How does a small helical protein grip a surface where greasy side chains lie among charged ones? The site considered here, on a DUF2442 domain-containing protein from a Flavobacteriales bacterium, mixes isoleucine, leucine and glycine with acidic and basic residues across strands, helices and loops. Covering nonpolar surface releases water, but covering a charge is costly unless it gains a partner.

Target sequence: MRSSKPGKTTSAKTEGKRPSDPIDRLIIDGGLRIKDVYIRKDLDLLMVVLNNGSTVRSTVSMHRRLKGAKQSVLEQWQLIGGGRGIHWEMLDEDLSLRGFIVDSAMRNAVEELTAPAGRTQRLNPRTTTNPPTG

Starting binder, 66 residues: MTNEEFEKLFKKLSKDNGDMMSEELYEYFKKKYKNDPKKLVKRIYRFYDPGYEPSDEELEEFFKNL

Predicted complex (target, then binder):
């Protein structure tokens, strides 16, 4: 009944019970927004600063429409949707805050799970007080 | 397309993507893509689902079933 997205994977129905997406809730209900963006092509850095003071690290090269652009073009971005996304007019590209968060979370999780035995495990990430990540 | 047609299309796309219609996004996408409906659909789906990039053929089918 509600299957109207074009070309979405045909197996999308197996995901019909997708739990409430906590990232979407942070953005929709929690008001999480992009506040600023710092880009360094020479360092392959795309850093997104959020309105709660957090940052989300990405890379220029992982974004197909950005990786071929010069620094001067990458710098010409604008926030859209009040900070729900970023638009690059010269590249005709829109990237969402959701996408940056998902990509960062995936990378962080992989790093944690593949850390050498030395493990940079933070001791107990948060026994102190604020469990914001969780 | 007309403003009425745009609003109907945008409402459907917003519903397909978590019902995230905000006035700011509505005005942005209207200003930018009202007269390019294929790009509008492509951009909105990719905006809310970064792994999703419909082809031109899928977009044509979307509009035929609209």
């Amino acid at each position: 009944m509600r299957s109207s997205k074009p070309g979405k994977t045909t197996s999308a129905k197996t995901e019909g019970k997708r739990p409430s997406d906590p990232i979407d809730r942070l953005i929709i209900d929690g008001g999480l927004r992009i506040k600023d963006v710092y880009i360094r092509k020479d360092l392959d850095l795309l850093m997104v600063v959020l309105n709660n003071g957090s940052t989300v690290r990405s890379t220029v090269s992982m974004h197909r429409r950005l990786k071929g652009a010069k620094q001067s073009v990458l710098e010409q971005w604008q926030l859209i949707g009040g900070g729900r996304g970023i638009h690059w007019e010269m590249l005709d590209e829109d990237l969402s805050l959701r996408g940056f968060i998902v990509d960062s979370a995936m990378r962080n999780a992989v790093e944690e799970l593949t850390a050498p035995a030395g493990r940079t495990q933070r001791l107990n990430p948060r026994t102190t007080t604020n469990p914001p990540t969780g | 397309m007309t403003n009425e047609e745009f609003e109907k299309l945008f409402k459907k796309l917003s519903k397909d993507n978590g019902d995230m219609m905000s006035e700011e996004l509505y005005e942005y996408f209207k200003k930018k893509y009202k007269n390019d409906p294929k790009k509008l659909v492509k951009r909105i789906y990719r905006f809310y689902d970064p792994g999703y990039e419909p082809s031109d053929e899928e977009l044509e089918e979307f509009f035929k079933n609209l």

All structures and binding effects described here come from computer prediction, with no laboratory measurement behind them. Each round makes one substitution in the current lead, the best design up to that point. The starting binder is the first lead, and the prediction cannot place it reliably on the target.

## Round 1: E58K

E58K reverses a charge in the binder's fourth helix, where Glu58 has no contacts that can be assigned. Predicted affinity is essentially unchanged, and the starting design stays. The binder still lacks a dependable placement, so we learn little about this position.

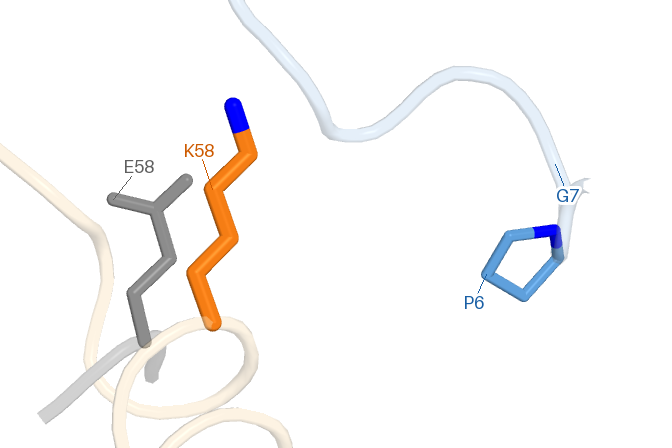
E58K with target Pro6 and Gly7; in the close-ups, the old side chain is gray, the new one orange and target residues blue. These views use one predicted model apiece and draw its polar contacts as dashes; the discussion ignores those that don't recur across predictions.

## Round 2: G18P

G18P replaces a flexible loop glycine, also without assignable contacts, with proline. Predicted affinity rises, and this becomes the current lead. The binder now adopts a defined pose, with Pro18 just grazing target Asp24 and Ile28. So light a contact suggests that the benefit comes largely from proline restricting the loop's backbone.

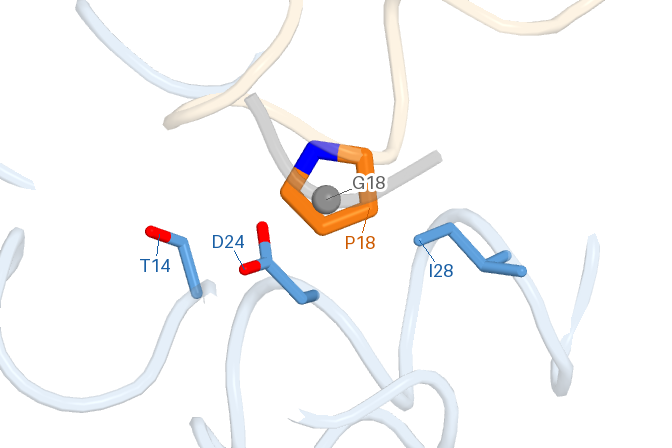
G18P with target Thr14, Asp24 and Ile28.

## Round 3: Y28W

Binder Tyr28, in the second helix, lies against target Ile80 and Asp94 and hydrogen-bonds to His87 and Asp94. Y28W enlarges its ring. Predicted affinity holds about level, so tyrosine stays. Trp28 rests on target Gln78, Ile80 and His87 without either hydrogen bond, and binder Lys32 loses contact with His87. The broader ring may make up in packing what it gives away in polar bonding.

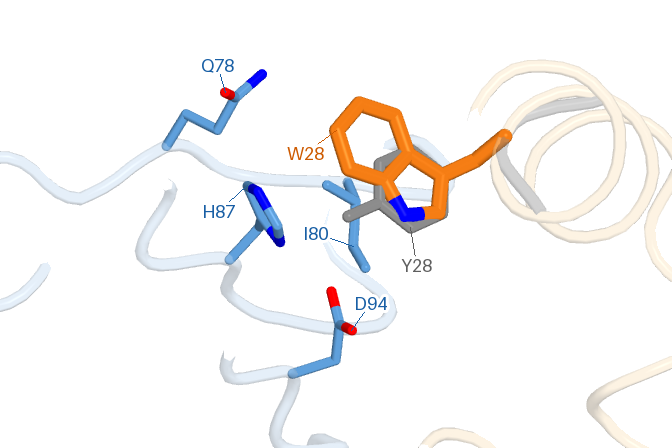
Y28W with target Gln78, Ile80, His87 and Asp94.

## Round 4: E61Q

E61Q neutralizes a glutamate in the binder's fourth helix that has no lasting contact with the target. The substitution is computed to be neutral and is set aside. Gln61 finds no partner either, as one would expect of a position outside the interface.

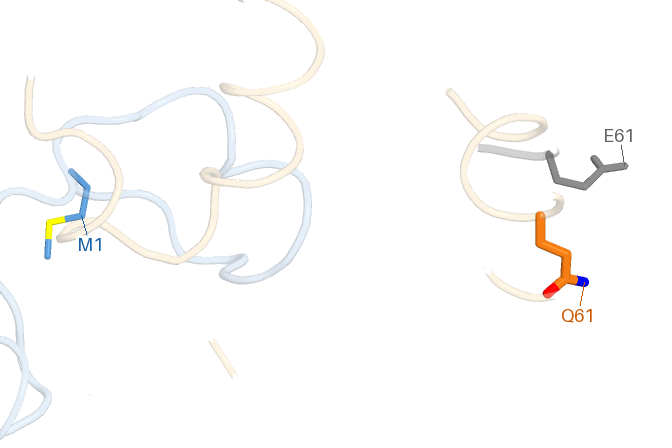
E61Q with target Met1.

## Round 5: E24L

In the second helix, binder Glu24 touches target Gly81 and forms a salt bridge with Arg84. E24L makes it nonpolar. There is little change in predicted affinity, and the lead keeps glutamate. Leu24 preserves the Gly81 contact in a shifted pose but cannot pair with Arg84. That bridge appears dispensable here, perhaps because water competes for exposed charges.

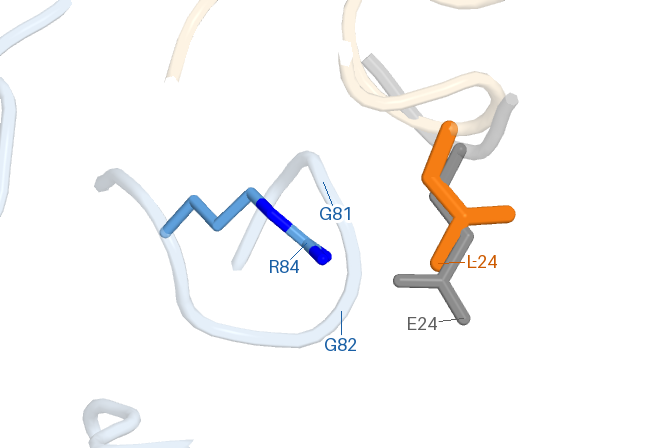
E24L with target Gly81, Gly82 and Arg84.

## Round 6: Y28K

Y28K puts a flexible, positive side chain in place of the binder tyrosine that covers target Ile80 and bonds to His87 and Asp94. Predicted affinity falls sharply, and the substitution is dropped. The binder no longer docks convincingly. Lysine could in principle pair with Asp94, but it probably cannot replace the broad face of a ring.

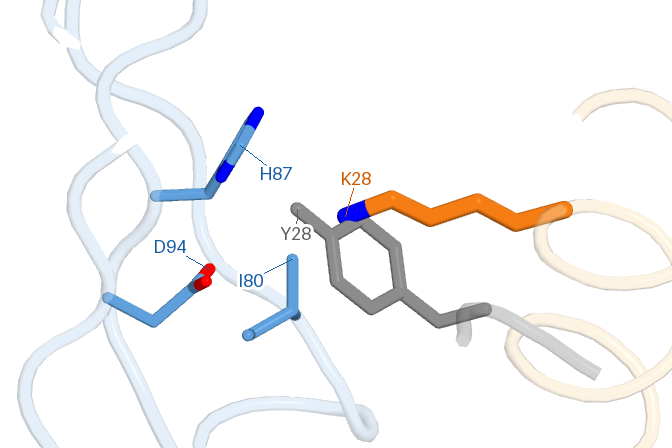
Y28K with target Ile80, His87 and Asp94.

## Round 7: F47T

Binder Phe47, in the third helix, nestles against target Ile80, Gly85, Asp94, Leu95 and Ser96, while its backbone hydrogen-bonds to Ser96. F47T makes it small and polar. This is computed to be unfavorable, so phenylalanine remains. With Thr47 the pose becomes uncertain. Glycine leaves room on a strand's surface for a partner's ring, and threonine is likely too short to fill it.

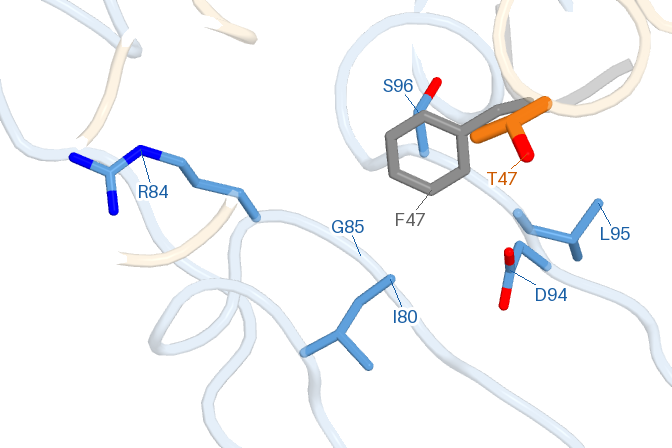
F47T with target Ile80, Arg84, Gly85, Asp94, Leu95 and Ser96.

## Round 8: Y28V

Y28V exchanges binder Tyr28, with its contacts to target Ile80, His87 and Asp94, for a short, branched hydrocarbon. Predicted affinity falls steeply, leaving the lead as it was. Again no trustworthy pose emerges. Together with the lysine and tryptophan results, this suggests that the position needs a large ring, and that hydrophobicity alone is insufficient.

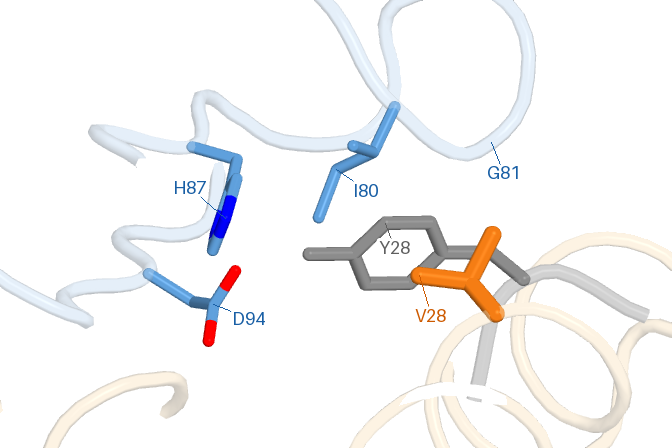
Y28V with target Ile80, Gly81, His87 and Asp94.

## Round 9: Y33A

Tyr33, in the binder's second helix, hydrogen-bonds to target Asp94, and Y33A cuts it back to a methyl group. Predicted affinity hardly moves, and alanine is not adopted. Ala33 has no stable target contact, and the pose shifts. Binder Arg43 gains a salt bridge to Asp94, Phe29 meets that same residue, and Pro50 reaches target Gly99. Meanwhile, binder Ser22 and Glu24 lose target Arg84, and Lys32 loses His87. Gains and losses may simply cancel.

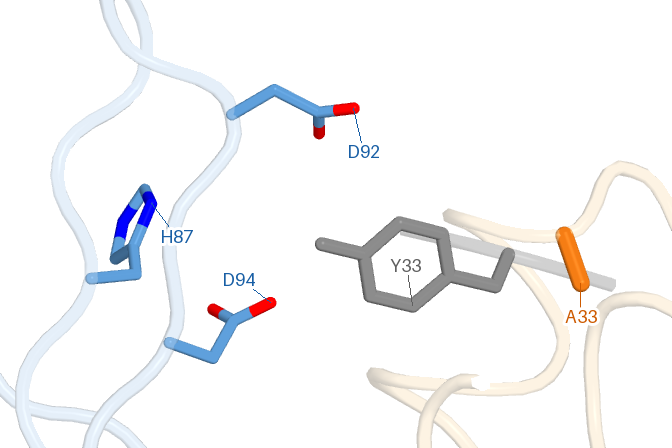
Y33A with target His87, Asp92 and Asp94.

## Round 10: R46K

Binder Arg46, in the third helix, forms a salt bridge with target Glu93 and lies against both it and the like-charged Arg65. R46K keeps the charge on a slimmer side chain. The computed effect is negligible, so arginine is retained. Lys46 still bridges to Glu93, near Arg65, which may explain the tolerance. The pose shifts, bringing binder Pro50 onto target Gly99, while target Ser96 loses its backbone-to-backbone bond with Phe47 and its contact with Tyr48.

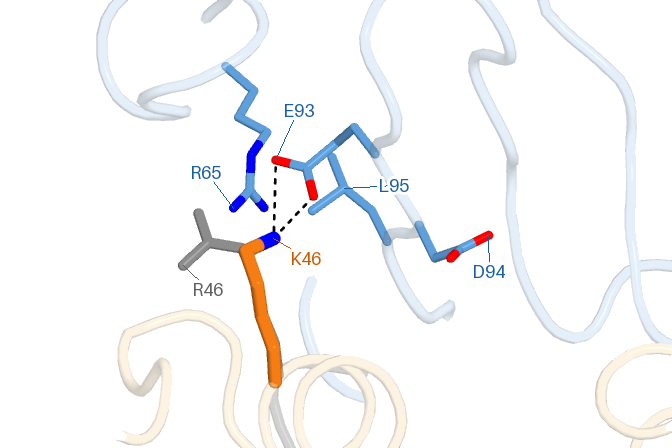
R46K, with the old binder laid onto the new pose, showing target Arg65, Glu93, Asp94 and Leu95.

## Round 11: Y33F

Y33F removes only the hydroxyl through which binder Tyr33 bonds to target Asp94. Predicted affinity rises markedly, and the current lead becomes G18P/Y33F. Phe33 itself makes no persistent target contact, but binder Arg43 now lies against Asp94 and forms a salt bridge with it.

Removing the hydroxyl plausibly frees the carboxylate for a charged partner. Alanine also allowed this bridge, without a net gain, so the ring probably matters too, perhaps by supporting the binder's helices in their existing pose.

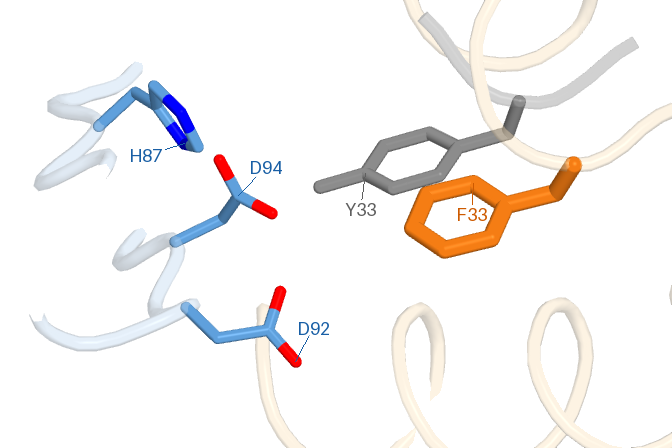
Y33F with target His87, Asp92 and Asp94.

## Round 12: R46I

In this lead, binder Arg46 hydrogen-bonds to the backbone of target Asp92, besides pairing with Glu93 and touching Arg65. R46I makes it branched and nonpolar. The substitution is computed to be strongly unfavorable and is discarded.

Ile46 loses hold of the target and the pose shifts. Binder Glu24 leaves target Gly81 and Arg84, while Arg43 stops packing against Asp94 and comes near Arg65; Phe29 gains an Asp94 contact. Since lysine was tolerated, a long, positive side chain reaching Glu93 seems to be the requirement.

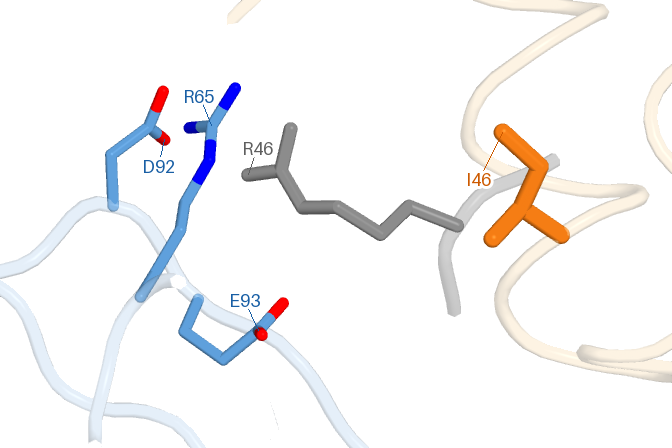
R46I with target Arg65, Asp92 and Glu93.

## Round 13: L25F

Leu25, in the binder's second helix, fits against target Ile80, Gly81 and Arg84. L25F gives it an aromatic ring. Predicted affinity falls, and leucine stays. Phe25 touches the same residues, but binder Arg46 loses its bond to the target Asp92 backbone. The contacts explain this only partly; the bulkier ring may disturb how the helices sit.

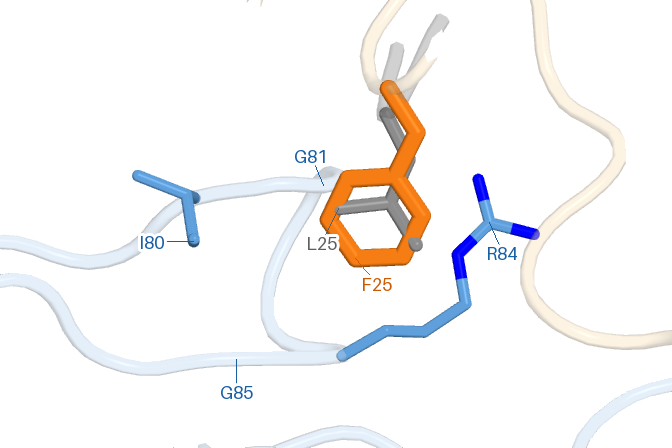
L25F with target Ile80, Gly81, Arg84 and Gly85.

## Round 14: Y28F

Binder Tyr28 now packs against target Ile80, His87 and Asp94 and hydrogen-bonds to the latter two. Y28F deletes its hydroxyl. A large fall in predicted affinity follows, so the lead is unchanged.

Phe28 keeps Ile80 and His87 as neighbors but loses both hydrogen bonds. The pose shifts, and binder Glu24, Lys32 and Lys39 lose salt bridges to target Arg84, Glu89 and Asp92, respectively. New contacts, from binder Asp19, Glu24 and Phe29 to target Asp24, the Gly82 backbone and Asp94, evidently do not compensate. The hydroxyl probably fixes this ring in place. Tryptophan managed without it in an earlier lead, possibly through its extra surface.

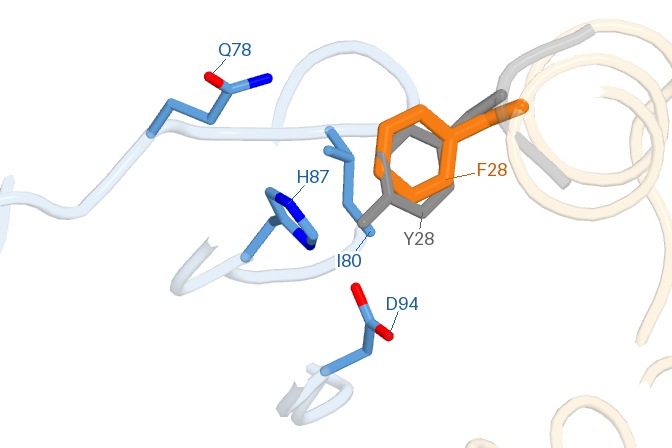
Y28F with target Gln78, Ile80, His87 and Asp94.

## Round 15: N17D

Asn17, in a binder loop, only brushes target Arg98. N17D adds a negative charge with little change in shape. This is computed to be highly unfavorable and is not kept. Asp17 sits close to target Asp24, and binder Phe47 loses its backbone-to-backbone bond with Ser96. Repulsion between the carboxylates is the likely cause, a reminder to check every charged neighbor.

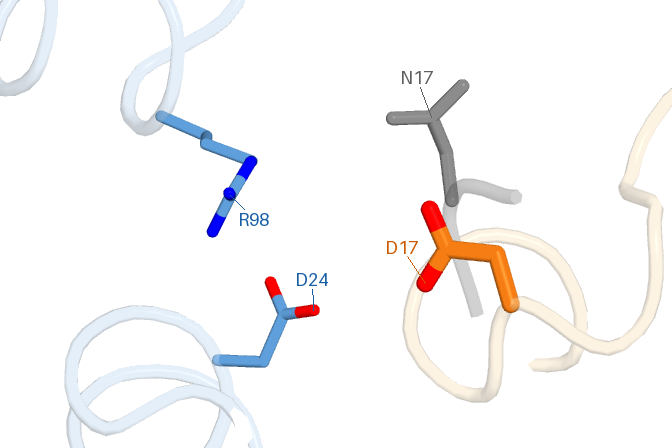
N17D with target Asp24 and Arg98.

## Round 16: M20L

M20L replaces a binder loop methionine that has no consistent contact with the target. Predicted affinity rises, making G18P/M20L/Y33F the current lead. Leu20 also stays clear of the target, so interface contacts do not explain the gain. The less flexible side chain might help settle the loop.

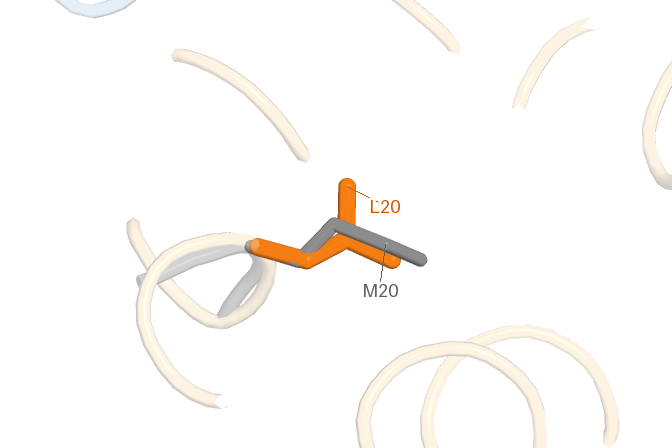
M20L, with no target residue close enough to be drawn.

## Round 17: P18W

Binder Pro18 now rests against target Asp24 and Ile28, and P18W substitutes a large aromatic group. The change is computed to be unfavorable, so proline is retained. Trp18 spreads over target Lys17, Arg18, Pro19 and Ile28, while binder Asp19 loses Ile28. As with the original glycine, the loop lacks proline's backbone restraint, which may matter more than a wider contact.

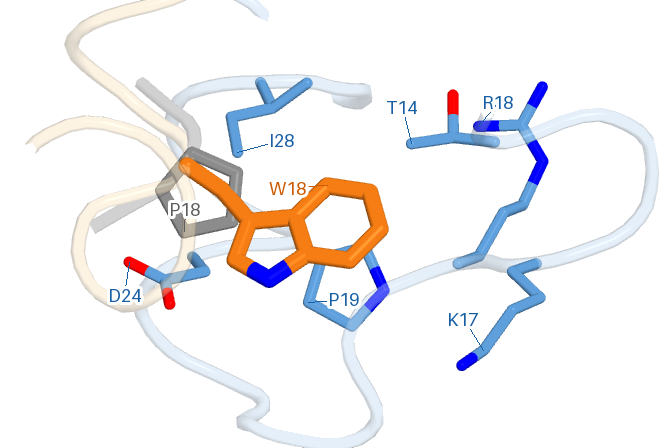
P18W with target Lys17, Arg18, Pro19, Asp24 and Ile28.

## Round 18: F47Y

F47Y adds a hydroxyl to the binder ring lying among target Ile80, Gly85, Asp94, Leu95 and Ser96. Predicted affinity stays much the same, and the lead keeps phenylalanine. Tyr47 gives up Ile80, retains the other contacts, including the backbone bonds to Ser96, and gains a hydrogen bond to the target Arg84 backbone. This looks like an even trade that preserves the ring threonine lacked.

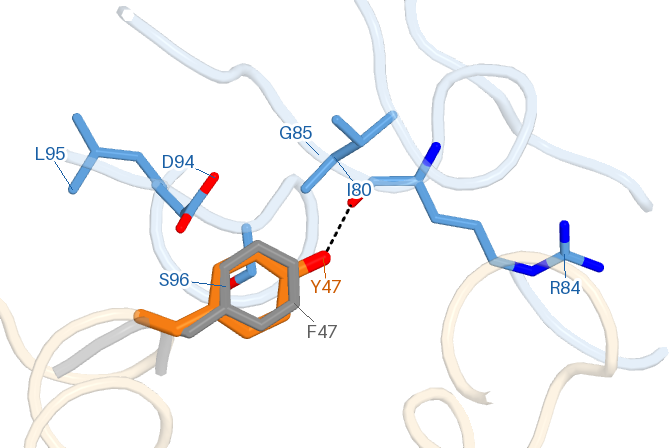
F47Y with target Ile80, Arg84, Gly85, Asp94, Leu95 and Ser96.

## Round 19: L25V

L25V shortens the binder leucine that meets target Ile80, Gly81 and Arg84. Predicted affinity falls a long way, and valine is rejected. Val25 reaches only Arg84. In the shifted pose, binder Phe47 also loses target Ile80, and Pro18 loses Asp24. Binder Glu24, Tyr28 and Glu53 gain contacts with the target's Gly82 backbone, His87 and Arg65, apparently too little to offset this. With both larger and smaller replacements disfavored, leucine seems to match the available space.

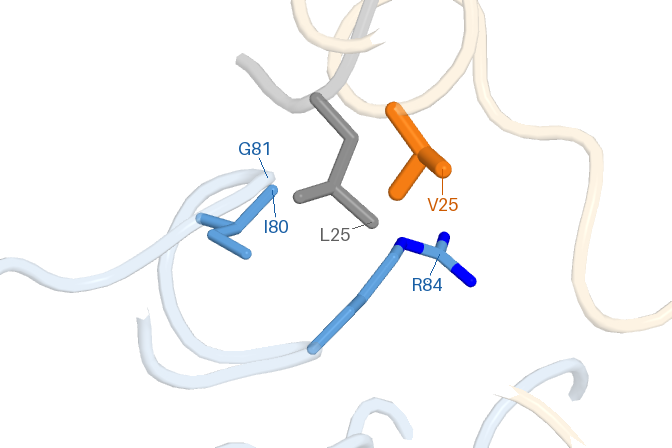
L25V with target Ile80, Gly81 and Arg84.

## What this target wants from a binder

The best design overall is G18P/M20L/Y33F. Its interface is modelled with confidence, and its predicted affinity is far above that of the start.

Final binder: MTNEEFEKLFKKLSKDNPDLMSEELYEYFKKKFKNDPKKLVKRIYRFYDPGYEPSDEELEEFFKNL

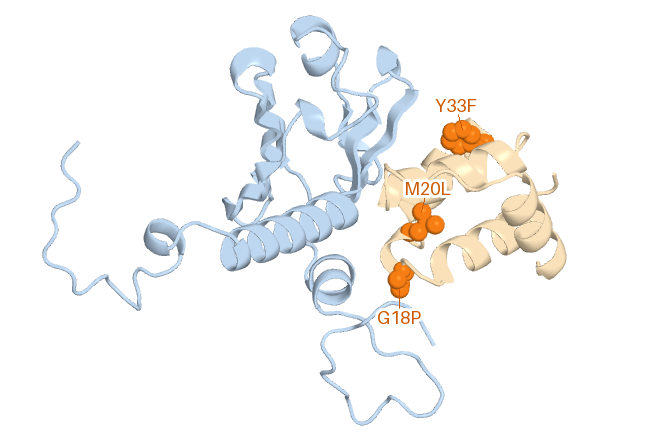
The whole final complex, with the target pale blue, the binder pale orange and side chains that differ from the start as orange spheres.

The predictions favor a cluster of binder Leu25, Tyr28 and Phe47 around target Ile80. Position 25 prefers leucine's size and shape. Position 28 wants tyrosine, bonded to target His87 and Asp94, although tryptophan was tolerated. Position 47 accepts phenylalanine or tyrosine over target Gly85, with its backbone bonded to Ser96.

Beside this cluster, the predictions favor positive charge facing the target's acidic strand: binder Arg43 for Asp92 and Asp94, and arginine or lysine at 46 for Glu93. Phenylalanine at 33 appears to leave Asp94 available to Arg43. The binder loop does best with proline at 18 and leucine at 20, probably for conformational reasons. Its charges at 24 and 61 seem to matter little.

The predictions argue against replacing the rings at 28 or 47 with small or flexible side chains, deleting the Tyr28 hydroxyl, resizing Leu25, making position 46 nonpolar, putting tryptophan at 18, or placing an acid at 17 beside target Asp24.